Edits to a minibinder against a Sphingobium carboxymuconolactone decarboxylase family protein

The target was a carboxymuconolactone decarboxylase family protein from Sphingobium.

Target sequence: MHTQLNWMDAQPAAAKAMMALEGAVLKGAIEKPLAELVRMRVSQMNGCAFCMDMHSHDMIKAGENPQRIFVLSGWRDSPVFSGRERAALAWAEAMTSLASGHPDAAAHEALDAHFTDAEKVELTLLIVTINGWNRFGVGFGMVHPLRN

Starting binder: SFKKMKKMIENMKEEVDIADEMGSEDFTQKMINIFAVNFAPEVIEFFTENVPDPSPELKEVLSKLEEAIYNPDDLTKELFDEYVSVLIEEADKN

Here is the predicted structure of the unmutated complex.
């Protein structure tokens, strides 16, 4: 299976723009394990197999409990996520599915309880950025490796 | 054409170098993995079809890139830079 378009070569300016967003995310205070959890969940929602493979692989390499990855799409029904993690996941889902509705009062309240104003903006940038990567990956058919 | 292939390789090298300059080993490796899985197959096919009698050095690089398609974490920044240098040099000969 091959990518349908090597988009990073076809328009390098688009790749550079995405890397600049990633650079801003990296400078923020959102902890790396939480960021990967959000990236993984958004990638599941958007059906980006390339991104799901990359982030799950990196989560396991970093010592993430595989059970948390396996149950992530059902996080509402799982006891293995903290209040801060649940607030971030709720926000990530709401901000990914904007066509289906906007964040409600409960999502805002949970965010307020667990994140500073700066962190709320940083979390939102993380979500925007991973949604952007997902769009290119799905839209132009990026391929993940076969892992043995 | 060799000119177009060289441009593609240079674009990919620049993108990996930008990630490396940001100071994140994880992001640098993610960009290298994108190259290995999504772009290297086209590179391998091009040089295989257009350089019928490759040097031992080029032959080794193409073989290692093929392995990296399936084991992209094995393609370190140092190896990536080495392999790209060989490919660009080969493209410049033609």
């Amino acid at each position: 299976m091959h990518t349908q378009l090597n988009w990073m070569d076809a328009q390098p300016a688009a790749a550079k723009a995405m890397m600049a967003l990633e650079g801003a995310v990296l400078k923020g205070a959102i902890e790396k394990p939480l960021a990967e959890l959000v990236r993984m969940r958004v990638s599941q929602m958007n059906g980006c197999a390339f991104c799901m493979d990359m982030h799950s692989h990196d989560m396991i390499k970093a010592g993430e409990n595989p059970q948390r990855i396996f149950v992530l799409s059902g996080w509402r029904d799982s006891p293995v996520f903290s209040g801060r993690e649940r607030a971030a996941l709720a926000w990530a889902e709401a901000m990914t599915s904007l066509a289906s509705g906007h964040p409600d009062a409960a999502a805002h309240e949970a965010l307020d309880a667990h994140f500073t104003d700066a962190e709320k903006v940083e979390l939102t940038l993380l979500i925007v950025t991973i949604n952007g990567w997902n769009r290119f990956g799905v839209g132009f058919g990026m391929v993940h490796p076969l892992r043995n | 054409s060799f000119k177009k292939m060289k441009k593609m390789i240079e674009n990919m090298k620049e993108e990996v170098d930008i990630a490396d300059e940001m100071g994140s080993e994880d992001f640098t490796q993610k960009m290298i993995n994108i190259f290995a899985v999504n772009f290297a197959p086209e590179v391998i096919e091009f040089f295989t079809e257009n350089v019928p009698d490759p040097s031992p050095e080029l032959k080794e690089v193409l073989s290692k890139l093929e392995e990296a398609i399936y084991n992209p974490d094995d393609l370190t920044k140092e190896l990536f830079d080495e392999y790209v240098s060989v490919l660009i040099e080969e493209a410049d000969k033609n």

All structures and binding outcomes were computed, not measured.

1. Glutamate 42 to tyrosine: by prediction, probably a better binder than the starting design. On the binder's second helix, Glu42 had hydrogen-bonded to target Asn6. Tyrosine instead reached the backbone of target Thr3, perhaps anchoring that loop better. This variant became the reference, the best design so far and the base for further edits.

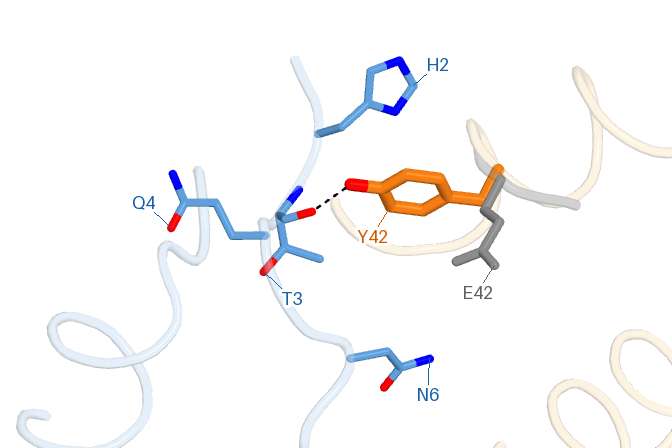
Glutamate 42 (gray) to tyrosine (orange), with target His2, Thr3, Gln4 and Asn6 in blue. Dashes in these pictures mark polar contacts in a single prediction; the discussion ignores those that don't recur across predictions.

2. Against the target, glutamate 15 to phenylalanine with lysine 30 to arginine made for a better predicted binder. On the first helix, Phe15 kept contact with target Met8, Ala15 and Met19 and added Pro12 and Lys16, a largely nonpolar surface that plausibly suited a ring. On the second, Arg30 retained the salt bridge to target Asp58 but here lacked lysine's bridge to Glu36. Neither edit could be credited alone, and both were carried forward.

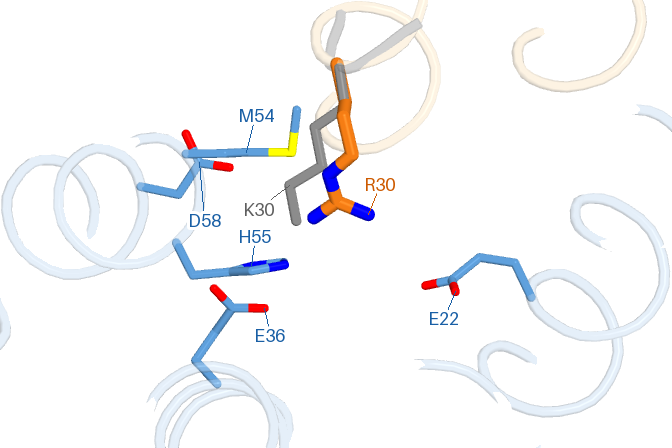
Lysine 30 to arginine, with target Glu22, Glu36, Met54, His55 and Asp58.

3. When it came to arginine 30 to leucine with asparagine 38 to isoleucine, predicted binding got far worse. The new side chains rested against target Met54 and Met142, respectively, but the salt bridge to Asp58 and Asn38's hydrogen bond to the target's Val143 backbone vanished, and the binder shifted. Nonpolar contact apparently could not replace one or both polar links.

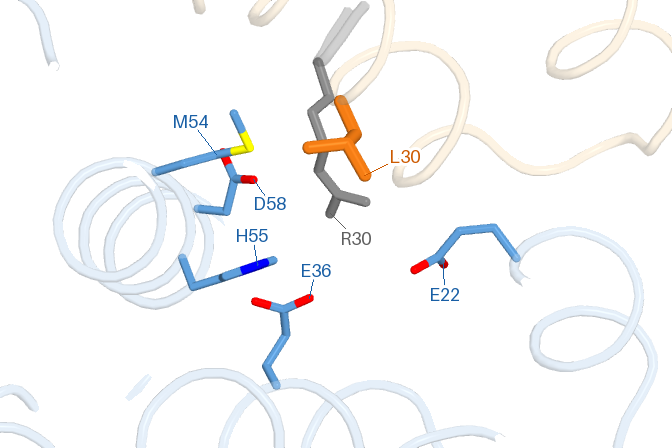
Arginine 30 to leucine, with target Glu36, Met54, His55 and Asp58.

4. Binding was modelled for the asparagine 11 to tyrosine variant, and the result was parity with the reference. Either residue at this first-helix position lay against target Pro12, so the larger ring seemed to add little.

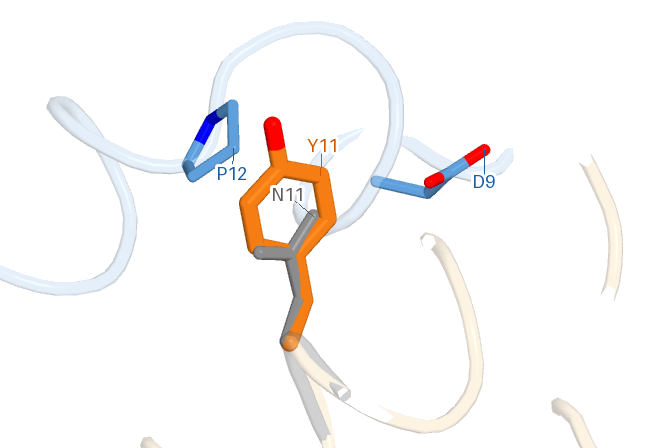
Asparagine 11 to tyrosine, beside target Asp9 and Pro12.

5. Glutamate 82 to lysine: probably a neutral change in predicted binding. Neither side chain, on the fourth helix, made lasting contact with the target, which likely explained why reversing the charge mattered so little.

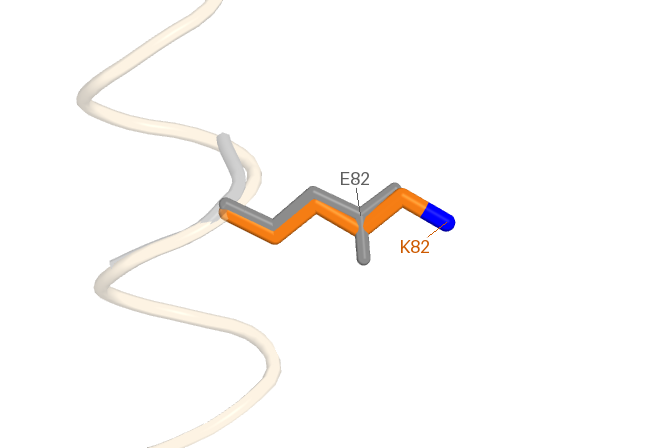
Glutamate 82 to lysine, with no target residue near enough to draw.

6. Serine 24 to aspartate with glutamine 29 to arginine made for a better predicted binder. In the loop after the first helix, Ser24 had only grazed target Leu26; aspartate settled against it and formed a salt bridge with Lys32. Arg29, replacing an unengaged glutamine on the second helix, paired with target Asp58, though it also lay against the like-charged Lys61. Either new charge pair could have helped, and both edits entered the reference.

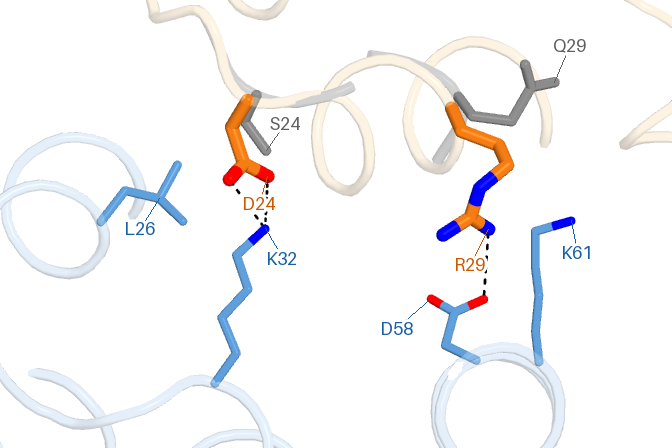
Serine 24 to aspartate and glutamine 29 to arginine, with target Leu26, Lys32, Asp58 and Lys61.

7. With glutamate 14 to phenylalanine and phenylalanine 27 to leucine, predicted binding got far worse. The binder docked differently, with position 14 trading its salt bridge to target Lys16 for contact with Met8, Pro12 and Ala15. Binder Leu27 still met target Met19, Glu22 and Leu26, and added Gly23. The new ring may have competed for the patch used by binder Phe15, though the edits were not separated.

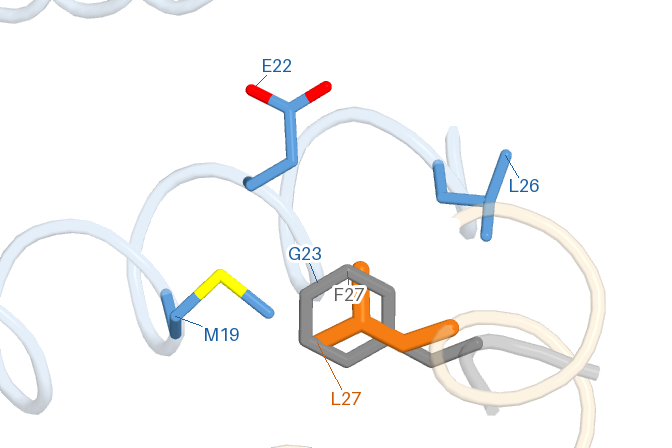
Phenylalanine 27 to leucine, with the old binder overlaid on the new pose beside target Met19, Glu22, Gly23 and Leu26.

8. For methionine 8 to tyrosine with glutamate 14 to aspartate, the computed result was binding on a par with the reference. Binder Tyr8 stayed against target Asp9 and added a hydrogen bond to Asn6, while the shorter Asp14 kept the salt bridge to target Lys16 but lost the packing. Small effects may have cancelled.

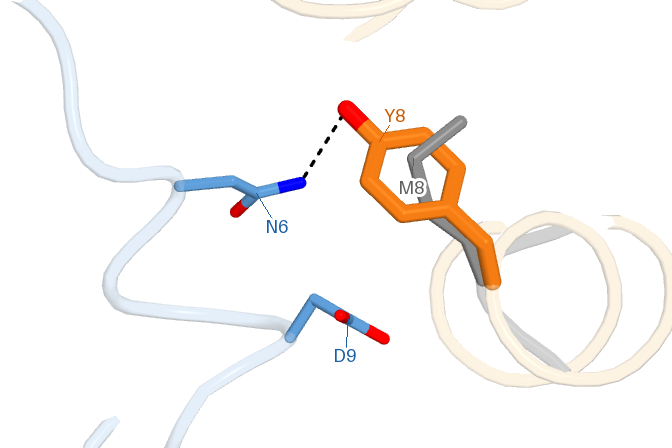
Binder methionine 8 to tyrosine, with target Asn6 and Asp9.

9. Glutamate 14 to asparagine with proline 72 to glutamine: probably a worse binder, as modelled. Uncharged Asn14 lost the salt bridge and only brushed target Lys16, whereas Gln72, in a binder loop, preserved contact with target Pro145. The missing charge was a plausible cause, although removing proline might also have loosened the loop.

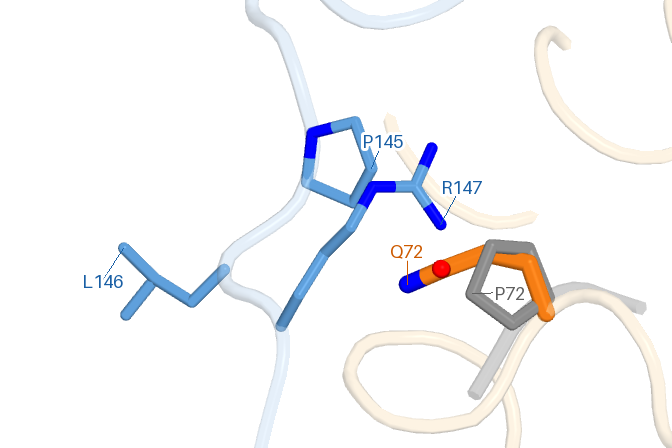
Proline 72 to glutamine, near target Pro145, Leu146 and Arg147.

10. Against the target, aspartate 24 to proline made for a far worse predicted binder. Contact with target Leu26 survived, but binder positions 24 and 26 both lost their salt bridges to target Lys32. This suggested that the acidic pair mattered, though proline's constrained backbone could also have distorted the loop.

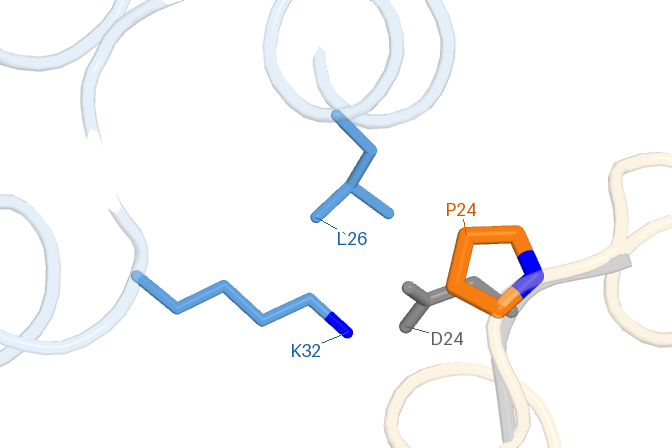
Aspartate 24 to proline, with target Leu26 and Lys32.

11. As for arginine 29 to methionine with phenylalanine 39 to methionine, predicted binding stayed about where it was. Position 29 let go of target Asp58 and Lys61, and Met39, on the second helix, kept target Met8 but not Asn6. Losing an attraction and a repulsion together may have cost little.

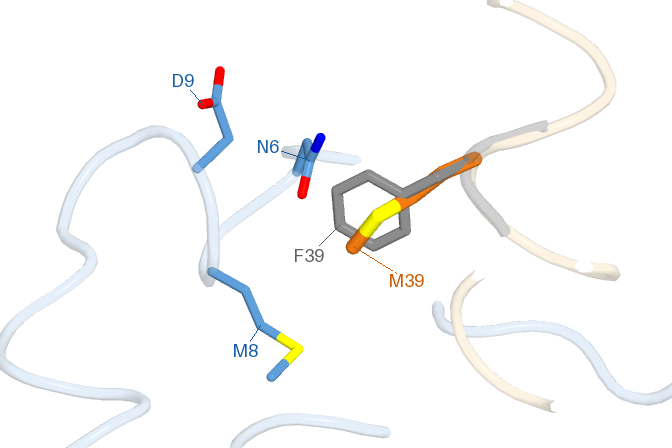
Phenylalanine 39 to methionine, with target Asn6, Met8 and Asp9.

12. Binding was computed for arginine 29 to lysine, and it roughly matched the reference. Lysine preserved the salt bridge to target Asp58 without lying against Lys61, so the two positive side chains appeared interchangeable here.

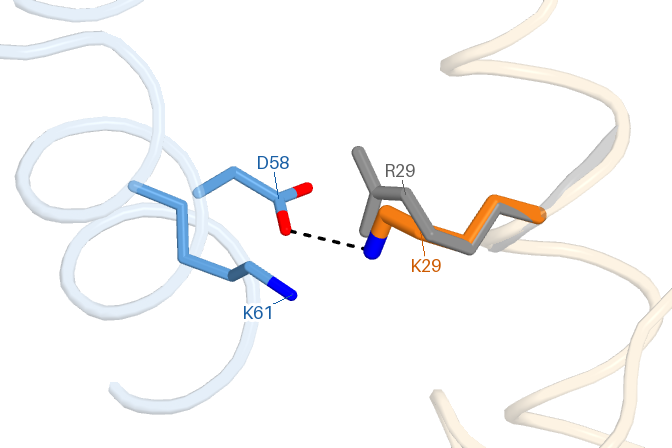
Arginine 29 to lysine, beside target Asp58 and Lys61.

13. Alanine 19 to methionine: by prediction, probably a worse binder. This first-helix alanine had scarcely reached the target's Met19. The longer side chain pressed against it, as did binder Met22, but binder Phe27 lost its own contact there. The added bulk may have displaced a more useful interaction.

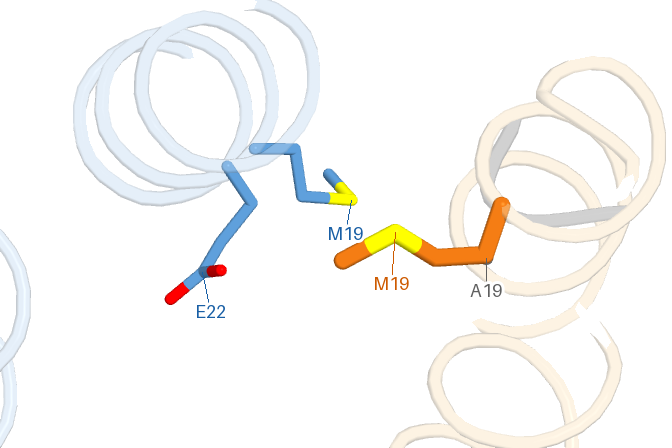
Binder alanine 19 to methionine, with target Met19 and Glu22.

14. Arginine 29 to tryptophan with arginine 30 to asparagine made for a worse predicted binder. In the current reference, Arg30 bridged to target Glu36 and Asp58 and lay against Met54 and His55; asparagine managed only Met54 contact and a hydrogen bond to Asp58. Trp29 merely skimmed target Lys61. With neither position positive, the acidic patch lost these salt bridges, a likely source of the decline.

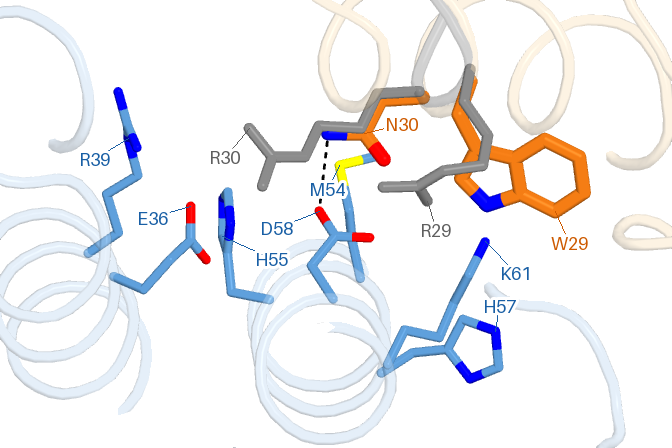
Arginine 29 to tryptophan and arginine 30 to asparagine, with target Glu36, Met54, His55, Asp58 and Lys61.

15. When it came to the binder's methionine 8 to asparagine, predicted binding was essentially unchanged. Both side chains leaned on target Asp9, suggesting that this contact did not require a hydrophobic residue.

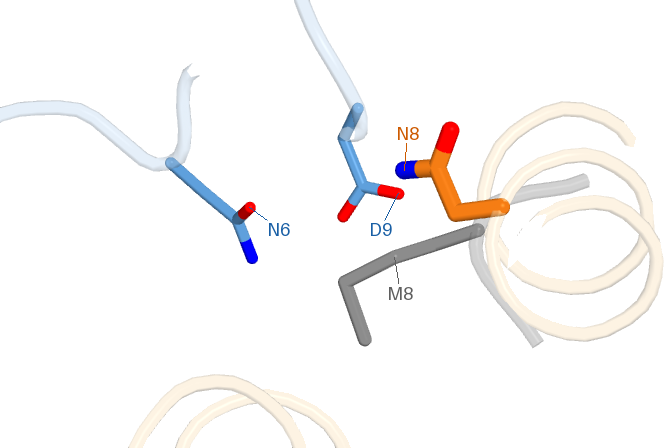
Binder methionine 8 to asparagine, with target Asn6 and Asp9.

16. For the phenylalanine 39 to leucine variant, modelled binding came out level with the reference. Leucine retained contact with target Asn6 but not Met8, the reverse of methionine at this position, so the aromatic ring seemed dispensable.

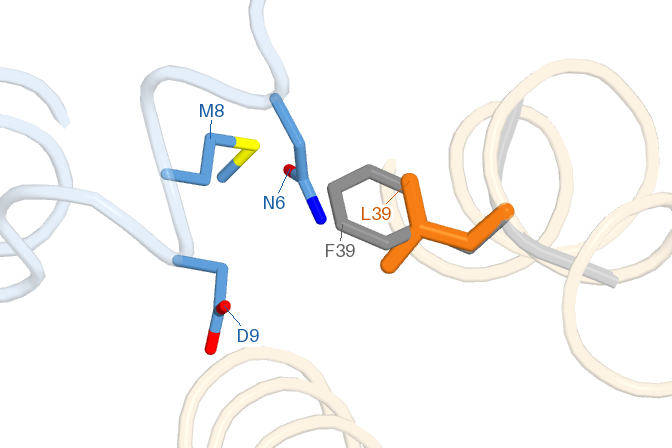
Phenylalanine 39 to leucine, with target Asn6, Met8 and Asp9.

17. Phenylalanine 39 to asparagine with proline 72 to isoleucine: probably neutral for predicted binding. Their packing against target Asn6, Met8 and Pro145 gave way to glancing contacts with Asn6 and Arg147, and binder Tyr70 left target Leu146. Binder Met31 and Asp73 gained packing against target Met8 and His57, respectively, but the contacts did not clearly explain the tolerance.

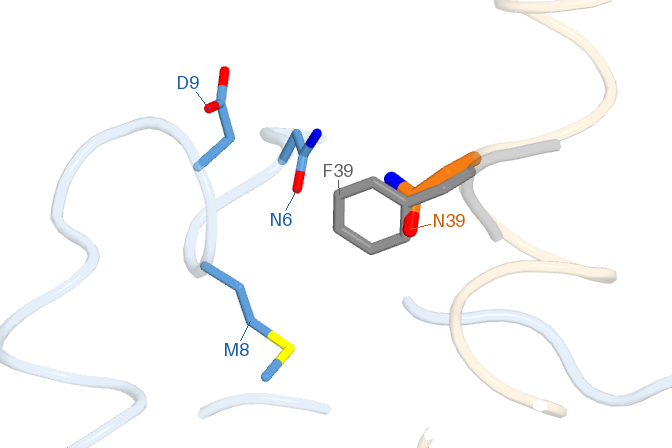
Phenylalanine 39 to asparagine, with target Asn6, Met8 and Asp9.

18. Against the target, phenylalanine 15 to leucine with phenylalanine 27 to leucine made for a worse predicted binder. Leu15 no longer reached target Pro12, Leu27 lost target Leu26, and binder Asp24 lost its bridge to target Lys32. The smaller side chains probably covered this surface less well, although their separate shares were unknown.

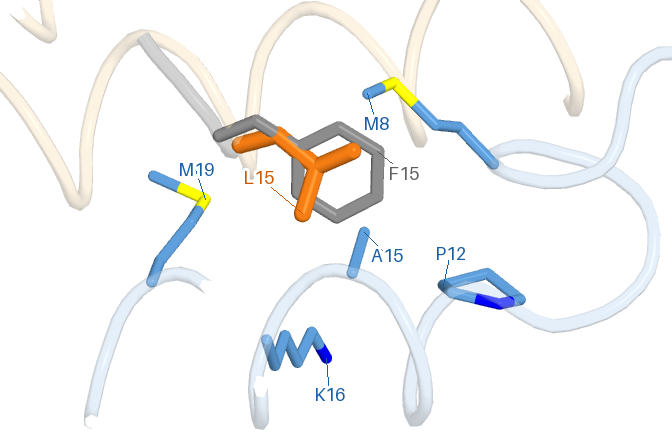
Phenylalanine 15 to leucine, with target Met8, Pro12, Ala15, Lys16 and Met19.

The best design overall was variant 6, carrying Phe15, Asp24, Arg29, Arg30 and Tyr42. It was predicted to bind far better than the start, with a confidently modelled interface.

Final binder: SFKKMKKMIENMKEFVDIADEMGDEDFTRRMINIFAVNFAPYVIEFFTENVPDPSPELKEVLSKLEEAIYNPDDLTKELFDEYVSVLIEEADKN

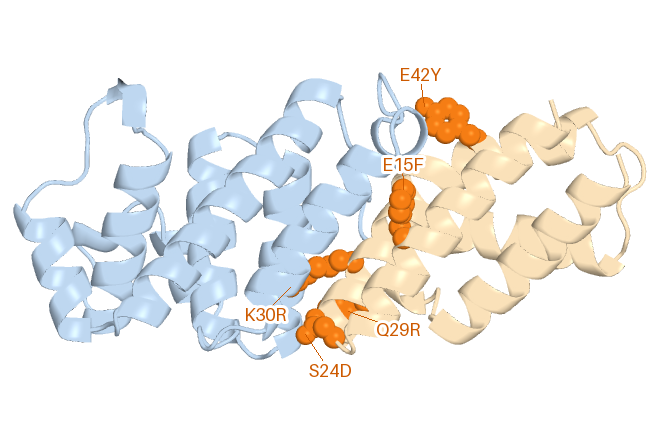
The final complex, with the target pale blue, the binder pale orange and side chains that differ from the start as orange spheres.

The predictions favored a binder that combined nonpolar coverage with matched charges. Aromatic rings at binder positions 15 and 27 covered the surface around target Met19. Acidic residues at 24 and 26 paired with target Lys32, another at 14 paired with target Lys16, and a positive residue at 30 faced target Glu36 and Asp58. Binder Tyr42 and Asn38 supplied hydrogen bonds to the target backbone at Thr3 and Val143. Of these positions, only 24 and 42 were edited alone, so the other preferences remained less certain.

Binder positions 8, 11, 39 and 82 tolerated the replacements tried, and 29 accepted lysine or methionine. The predictions disfavored proline at 24 and the bulk of methionine at 19. In paired edits, they also went against removing the charge at 14 or 30, giving up the hydrogen bond at 38, and shrinking the rings at 15 and 27 to leucine.